# Designing a nanobody against the small FeS subunit of nicotinate dehydrogenase

Target, the small FeS subunit of a bacterial nicotinate dehydrogenase: MGQVVRLAVNGEYHELSVLCDETLLETLRDRLGLTSVRETCGIGICGACTVLVDGRPVSSCLLLTSLADDAQVTTLEGLVGPNGALHPVQEAFLAQQAFQCSYCTPGMILSVVALLTENPTPTPEEAAAYLAGNLCRCGSYLRILAAVEDAARRLQQTGKPSR

Starting nanobody, numbered sequentially along its chain: QVQLQQSGGGLVQAGGSLRLSCAASGRTDYIHGMGWFRQAPGKEREFVGGILLNNDRTTYADSVRGRFTISRDDAKATVYLQMNSLKPEDTAVYYCATTYIPVAPVRERQASIWGQGTQVTVSS

Co-folded model of the target and the binder:
């Protein structure tokens, strides 16, 4: 028996009837055609399926779509600006050559976006700890950390007003 | 990189109107949405309303629905908050904020770039 859920994916609302066992990964890839969302391990240890749910990194292979009602979901496809511009984190990954294969990169980029939203100037140790759930078998972590630093410079964020 | 400059605000009698402006400058080519927030003295900051910049879809908090309207001017990279039928409880510092994530509405946790704030005072 399907359940109706409403998702905002990359800023667009979708109303979907989903089975109780349908994962967010399946919904994003199979129903919405968002193929940047990758499945490797299926058990949440590699981070290839990472998307942002309400701005936080989430393993989409572990979250049932029926439990994501009213969520705001961001995939790599959604980072492109209104006029086609690359996101500053994507620019930093390109500039630092922080990728060697395309499989881990989408999840890693999204995790860095979330990191820099929460902590605009992370230390290398803070960045490494935050990204620990995104495995990169290519051994590119030094370049990824350089890309975090580069992206932080590109964003130059204004701090949130005090409470 | 991206800066938000607010203008408008001030003192108005209950039932009156004000229009707040939020002008974006710098690398505006990859922001997706704009949100308005307010904080009354001694209270937590609350969401007022937001707009998604690619299709002008707007969302409003229940407390302001029907009285406040968000619009924008593409040519000036500026978003407006038109506040009508103002009440004393609308008195607060108003902030605009944006994010590099395509969300609707922009929520406080997701906002990474903030304007400087504008005082709105509604007298009875």
């Amino acid at each position: 028996m399907g359940q109706v859920v409403r998702l905002a994916v990359n800023g667009e609302y979708h109303e979907l009837s989903v089975l109780c066992d349908e994962t967010l990964l399946e919904t994003l890839r199979d129903r919405l055609g968002l193929t940047s969302v990758r499945e490797t391990c299926g058990i949440g240890i590699c981070g290839a399926c990472t998307v942002l749910v309400d701005g936080r990194p989430v393993s989409s292979c572990l979250l049932l779509t029926s439990l994501a009602d009213d969520a705001q979901v961001t995939t790599l496809e959604g980072l492109v600006g209104p006029n086609g511009a690359l996101h500053p984190v994507q620019e930093a990954f390109l500039a630092q050559q922080a990728f060697q294969c395309s499989y881990c990169t989408p999840g890693m980029i999204l995790s860095v976006v979330a990191l820099l939203t929460e902590n605009p100037t992370p230390t290398p140790e803070e960045a490494a700890a935050y990204l620990a759930g995104n495995l990169c078998r290519c051994g590119s972590y030094l370049r990824i950390l350089a890309a975090v630093e580069d992206a932080a410079r590109r964003l130059q964020q204004t701090g949130k007003p005090s409470r | 990189q991206v800066q938000l400059q607010q203008s408008g605000g001030g003192l108005v009698q209950a039932g009156g109107s004000l229009r707040l402006s939020c002008a974006a400058s710098g690398r505006t080519d990859y922001i997706h949405g704009m949100g308005w927030f307010r904080q009354a003295p001694g209270k937590e900051r609350e969401f007022v309303g937001g707009i998604l910049l690619n299709n002008d879809r707007t969302t409003y908090a229940d407390s302001v629905r029907g009285r406040f309207t968000i619009s924008r001017d593409d040519a000036k990279a500026t978003v407006y908050l038109q506040m009508n039928s103002l009440k004393p409880e609308d008195t607060a510092v108003y902030y605009c904020a944006t994010t590099y994530i395509p969300v609707a509405p922009v929520r406080e946790r997701q906002a990474s770039i903030w304007g400087q704030g504008t005082q709105v005072t509604v007298s009875s």

All structures and binding effects here are computed, not measured, and may be mistaken.

## R57L + A111D

How do a leucine in CDR2 and an aspartate in CDR3 affect the starting design, our first reference?

The mutant is predicted to bind less well. In the reference, Arg57 rests against target Tyr13, near the like-charged target Arg6, and Ala111 only grazes target Lys160. The mutant cannot be placed reliably on the target, so its contacts offer no explanation. Neither replacement is kept.

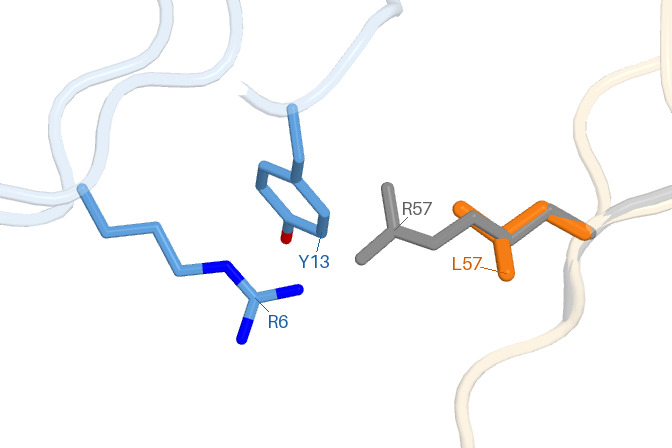
R57L near target Arg6 and Tyr13, with the mutant laid onto the reference pose (old side chain gray, new one orange, target residues blue). Each close-up shows one of several predicted models, with close polar atoms joined by dashes; the description keeps to bonds found in a majority of the models.

## A104L + R109S

What happens when one CDR3 side chain grows and another shrinks?

Computed binding is about the same, and the reference stays. Leu104 keeps alanine's backbone hydrogen bond to target Gln72 but loses the one to Tyr13. Ser109 gives up arginine's bonds to target Asp54 and Glu118, and also its proximity to the positive target Arg56. Lost attraction and relieved repulsion may offset each other.

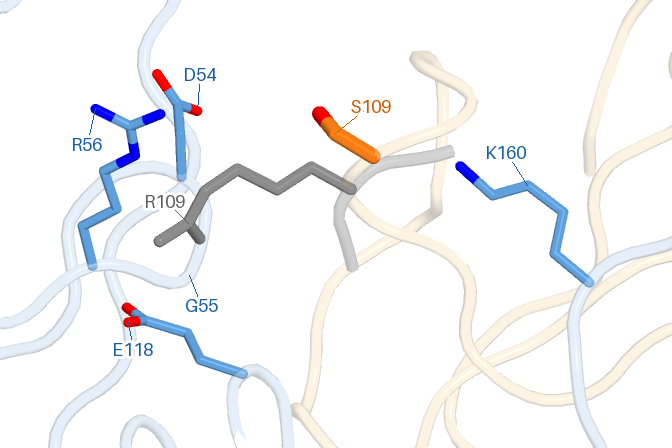
R109S beside target Asp54, Arg56 and Glu118.

## Q110E

What does a negative charge do at CDR3 position 110, beside target Asp54?

Predicted affinity increases, and this mutant becomes the reference. Like glutamine, Glu110 lies against Asp54 and hydrogen-bonds to target Gln72. Elsewhere, binder Tyr30 gains a hydrogen bond to target Glu91, and binder Ile101 and Ala104 pack against target Leu79 and Tyr13. The nanobody may be seated better overall, since pairing like charges would not itself explain a gain.

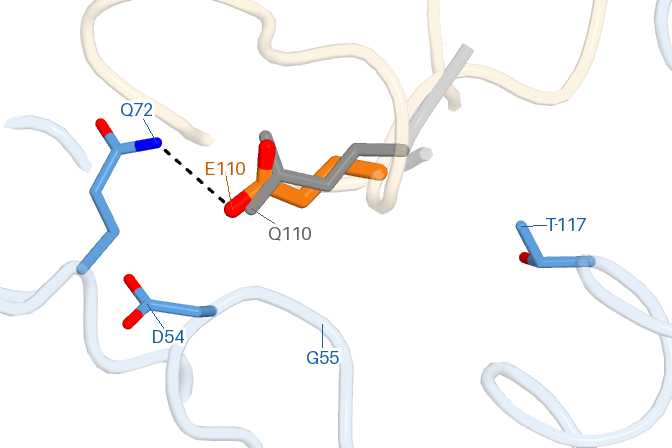
Q110E with target Asp54 and Gln72.

## E110R

How does the opposite charge fare at that position?

Computed binding goes down sharply, so Glu110 stays. Arginine might seem a natural partner for target Asp54, but the glutamate's contacts with Asp54 and Gln72 give way to no dependable binding pose. The longer side chain may fit poorly, or add too much positive charge near binder Arg109 and target Arg56.

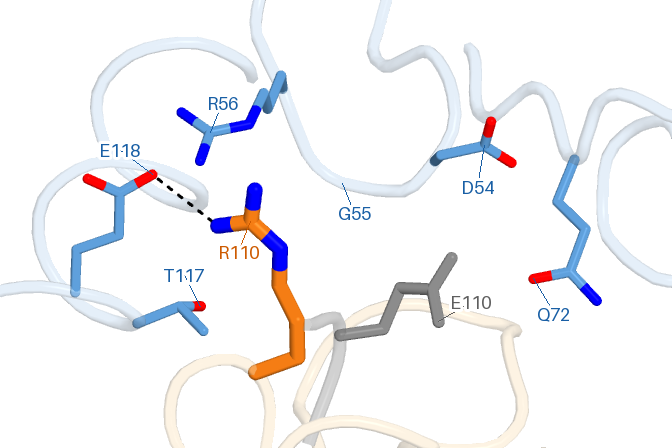
E110R among target Asp54, Arg56 and Gln72.

## R57V + V103I

What comes of placing valine in CDR2 and isoleucine in CDR3?

This mutant is inferior by the score and is set aside. Val57 still touches target Tyr13, and Ile103 still touches target Gln72. Nearby, however, binder Pro102 loses its backbone hydrogen bond to target Gly11, and binder Ile101 leaves target Leu79. These shifts may outweigh a new salt bridge from binder Glu108 to target Arg163, but cannot be assigned to either replacement.

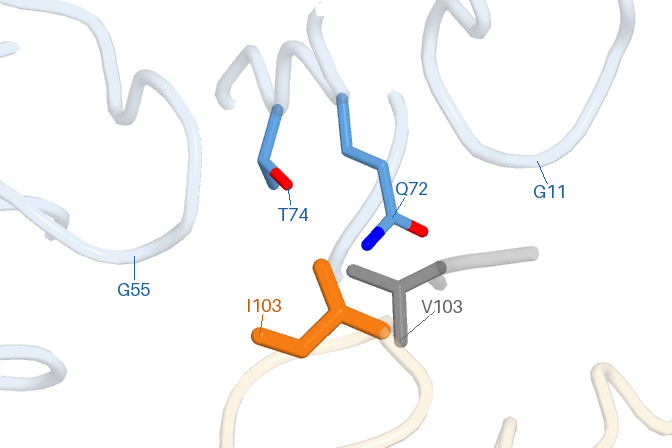
V103I near target Gln72 and Thr74.

## R109Y + E110Y

What if two adjacent charged CDR3 residues both become tyrosine?

The pair is predicted to impair binding severely and is dropped. In the reference, Arg109 lies against target Arg56, while Glu110 contacts target Asp54 and Gln72. The mutant has no trustworthy pose. Two bulky rings may be hard to accommodate on this polar patch.

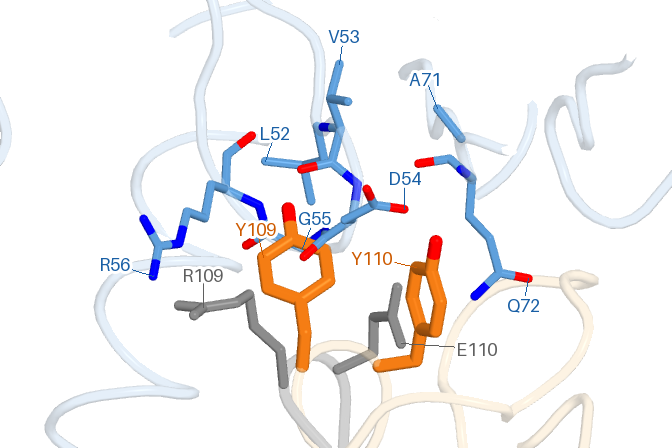
R109Y + E110Y, laid onto the reference pose, near target Asp54, Arg56 and Gln72.

## E110Y

What does tyrosine do at position 110 alone?

Predicted affinity decreases, and glutamate is retained. Tyr110 hydrogen-bonds to target Asp54 and packs against Asp54 and Gly55, but lacks the bond to target Gln72. Binder Pro105 also loses its backbone bond to Gln72, suggesting that the ring displaces the loop. The decline is milder than with both tyrosines, so Tyr109 probably added to that loss.

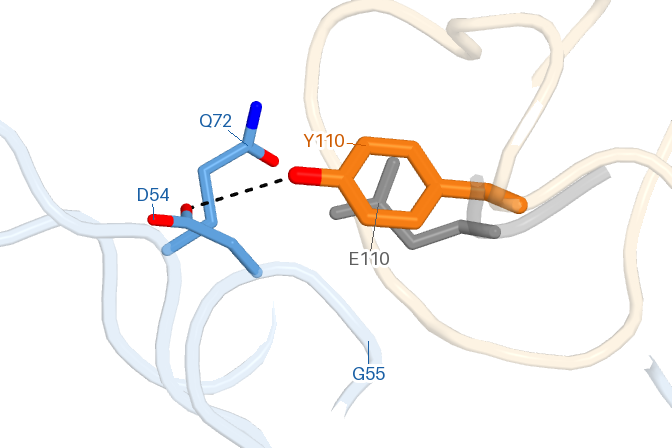
E110Y with target Asp54, Gly55 and Gln72.

## L52V + T59P

How do a smaller side chain and a proline in CDR2 compare with the reference?

The score is essentially unchanged, and neither replacement is adopted. Binder Leu52 only brushes target Gly11, and valine makes no lasting contact. Neither threonine nor proline at position 59 steadily engages the target. Both sites seem peripheral enough to tolerate these replacements.

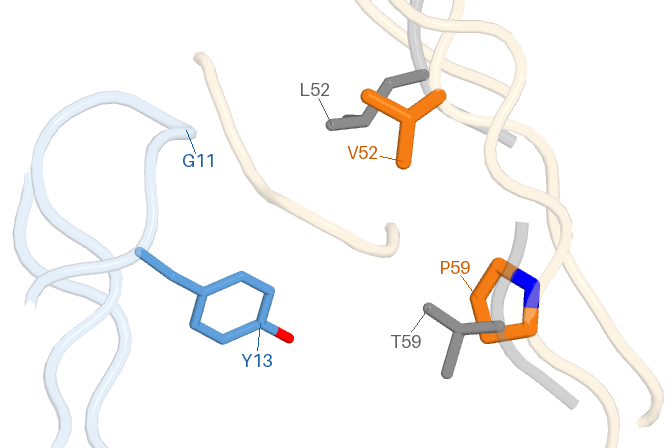
L52V + T59P, with target Gly11 and Tyr13.

## R109K

What is the effect of keeping the positive charge at CDR3 position 109 but using lysine?

Computed binding goes down, so arginine remains. Lys109 settles against target Asp54 instead of Arg56, which looks electrostatically attractive. Yet binder Tyr100, Ile101 and Ala104 lose their packing against target Pro88, Leu79 and Tyr13, respectively. The cost may come from a shifted loop rather than a strict need for arginine, since the mutant containing Ser109 held level.

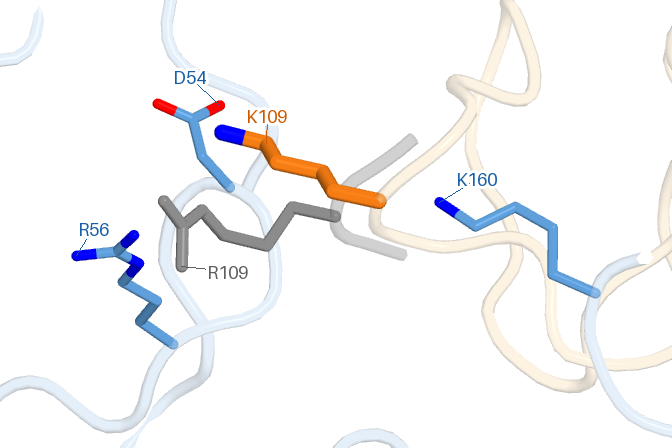
R109K between target Asp54 and Arg56.

## Y100R

What follows from exchanging an aromatic ring in CDR3 for arginine?

The mutant is far inferior by the score and is discarded. Tyr100 packs against target His87, Pro88 and Leu155, whereas the arginine mutant finds no convincing pose. This largely nonpolar patch plausibly suits a broad ring better than a flexible, charged side chain.

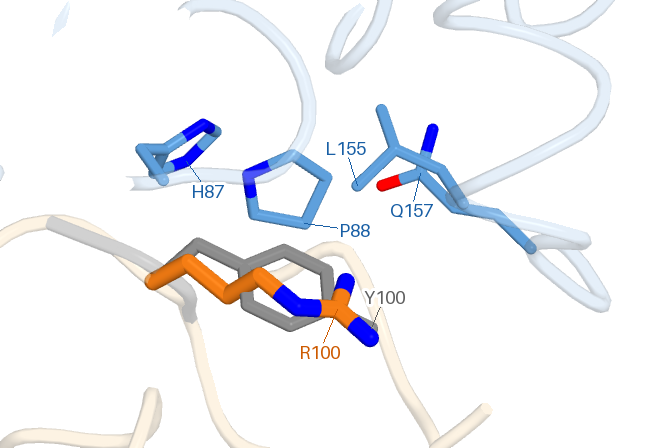
Y100R among target His87, Pro88 and Leu155.

## Y100H + R107K

How do histidine at position 100 and lysine at position 107 perform together in CDR3?

They are predicted to impair binding, and the reference stands. His100 still touches target Leu155 and hydrogen-bonds to target His87 and Gln157, but no longer packs against His87 or Pro88. Lys107 preserves the salt bridge to target Asp54 while losing arginine's contact with target Gln72. Both smaller side chains give up some packing, so either could be responsible.

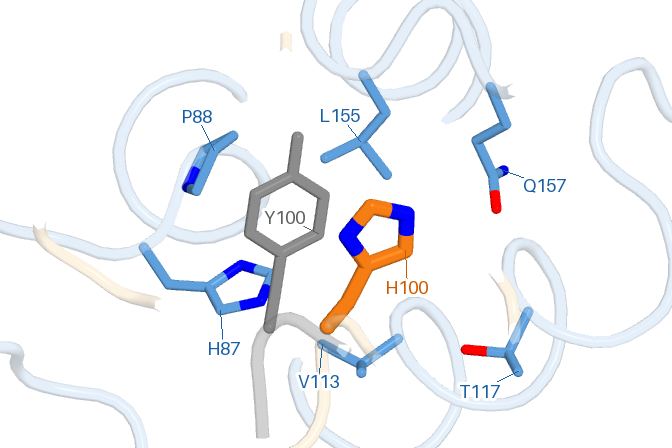
Y100H with target His87, Pro88, Leu155 and Gln157.

## R109Y + A111P

What happens with tyrosine and proline on either side of binder Glu110?

Predicted affinity decreases steeply, and neither is carried forward. Arg109 had rested on target Arg56, and Ala111 had only skimmed target Thr117 and Lys160. No reliable complex emerges for the mutant. Tyr109 again accompanies a large loss, although proline could also distort CDR3 by restricting its backbone.

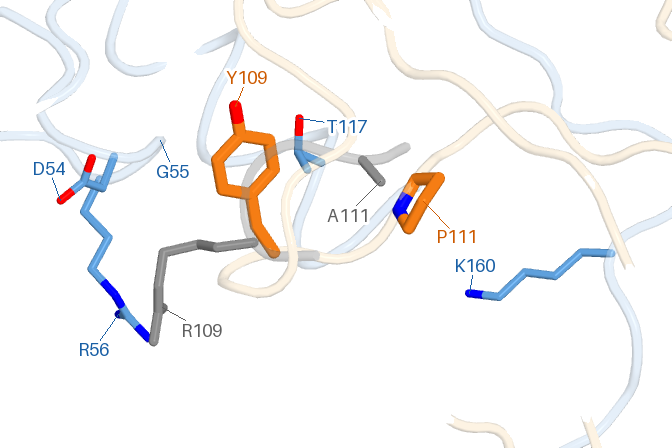
R109Y + A111P near target Asp54, Arg56, Thr117 and Lys160.

## H32Y + A104I

What do larger side chains in CDR1 and CDR3 bring?

Computed binding goes up, making this mutant the reference. His32 hardly reached target Gly78, Val80 and Gly81, but Tyr32 packs against target Leu79 and His87 and hydrogen-bonds to the Leu79 backbone. Ile104 keeps the backbone bond to target Gln72 while losing alanine's contacts with target Gly11 and Tyr13. The tyrosine's longer reach is the likelier source of the gain, though it is not tested alone.

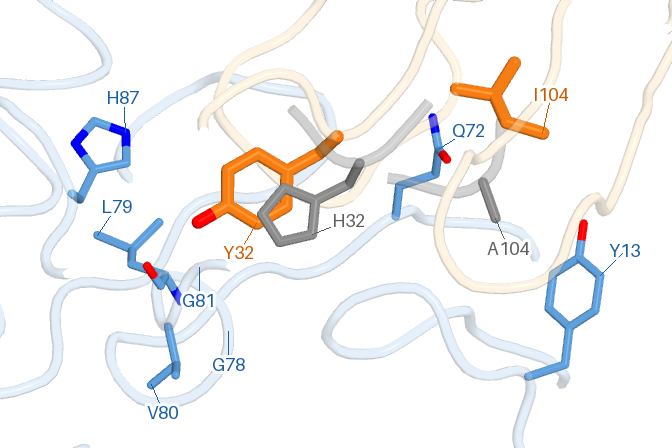
H32Y + A104I with target Tyr13, Gln72, Leu79 and His87.

## D29E + V103I

What results from adding a carbon to one side chain in CDR1 and another in CDR3?

The mutant is superior by the score and takes over as the reference. Glu29 packs against target Ala85, which aspartate only grazed, and Ile103 keeps valine's contact with target Gln72. Binder Arg27 and Arg45 also no longer sit close to the like-charged target Arg154 and Lys160, which may help. V103I appeared earlier in an inferior mutant, so its own contribution is uncertain.

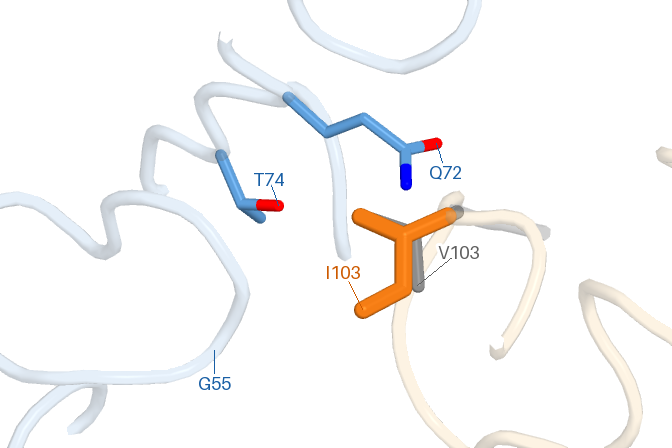
V103I beside target Gly55, Gln72 and Thr74.

## R57K + A111T

How do lysine in CDR2 and threonine in CDR3 change the picture?

Predicted affinity decreases, leaving the reference in place. Lys57 scarcely reaches target Tyr13, against which arginine packed, and Thr111 makes only glancing contact with target Thr117 and Lys160. Binder Pro102 also loses contact with target Asn10. Looser packing around Asn10 and Tyr13 may account for the decline, though the replacements are not separated.

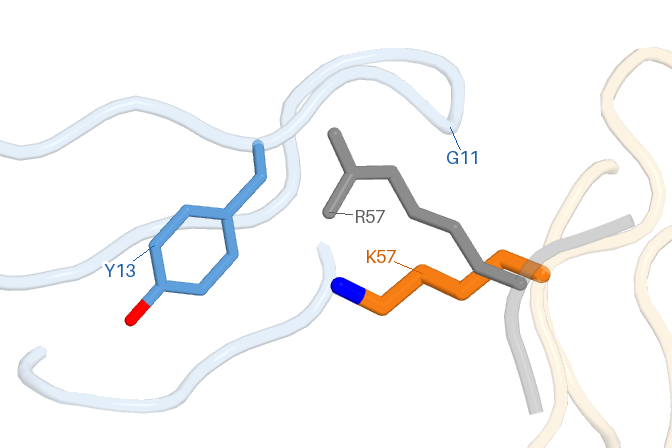
R57K near target Gly11 and Tyr13.

## R57H + R109L

What if arginines in CDR2 and CDR3 become histidine and leucine?

Computed binding drops a long way, and both arginines are kept. In the reference, Arg57 packs against target Tyr13, while Arg109 lies along target Arg56 and hydrogen-bonds to the backbone of target Asp54. The mutant has no credible pose to examine. Leucine may suit that charged patch poorly, but histidine could share the blame.

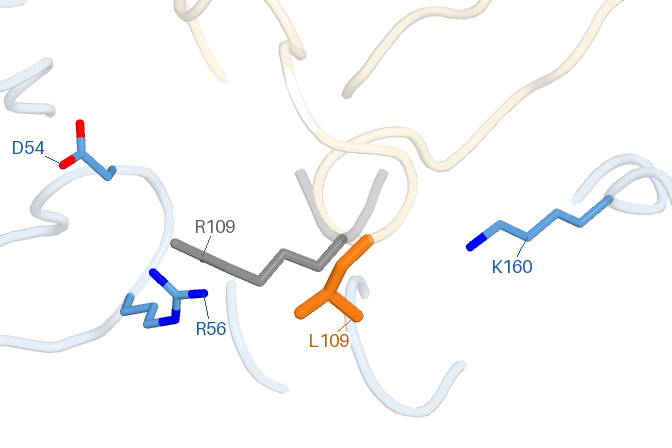
R109L near target Asp54, Arg56 and Lys160.

## The best design and what the target favors

The best design carries D29E + H32Y + V103I + A104I + Q110E. It is far superior to the start by the score, and its interface is modelled with moderate confidence.

Its sequence: QVQLQQSGGGLVQAGGSLRLSCAASGRTEYIYGMGWFRQAPGKEREFVGGILLNNDRTTYADSVRGRFTISRDDAKATVYLQMNSLKPEDTAVYYCATTYIPIIPVREREASIWGQGTQVTVSS

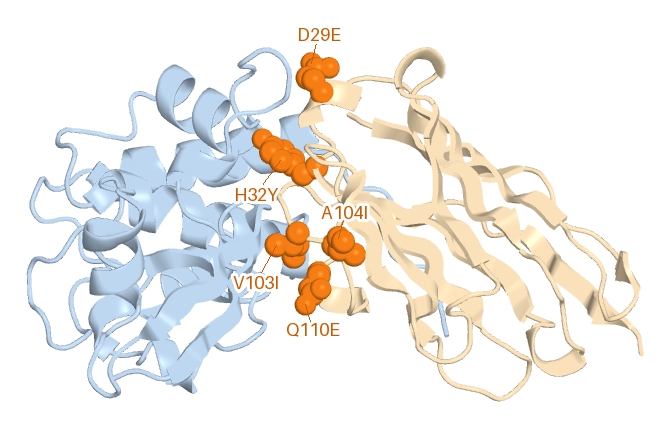
The whole final complex, with the target pale blue, the nanobody pale orange and side chains that differ from the start as orange spheres.

The predictions favor tyrosines on the target surface around Leu79, His87, Pro88 and Leu155. Binder Tyr32 and Tyr30 combine packing with hydrogen bonds there, as does Tyr100, where arginine is strongly disfavored. At the edge, binder Arg27 pairs with target Glu91, and binder Glu29 reaches target Ala85.

Binder positions 101 to 104 suit nonpolar residues, which cover target Asn10, Gln72, Thr74 and Gly78 and supply a backbone bond to Gln72. Binder framework residues Arg45, Tyr95 and Trp114 meet the target's tail around Pro161, while binder Glu44 and Glu108 pair with target Arg163 and Lys160. Of these, only positions 103 and 104 are varied.

Near target Asp54 and Arg56, simple charge matching is a poor guide. Binder position 110 favors glutamate over glutamine, and disfavors tyrosine and especially arginine. At position 109, arginine outperforms lysine, serine appears tolerable, and tyrosine or leucine occurs only in strongly disfavored pairs. The predictions also favor keeping binder Arg57 against target Tyr13 and leaving Ala111 alone, although that evidence comes entirely from paired replacements.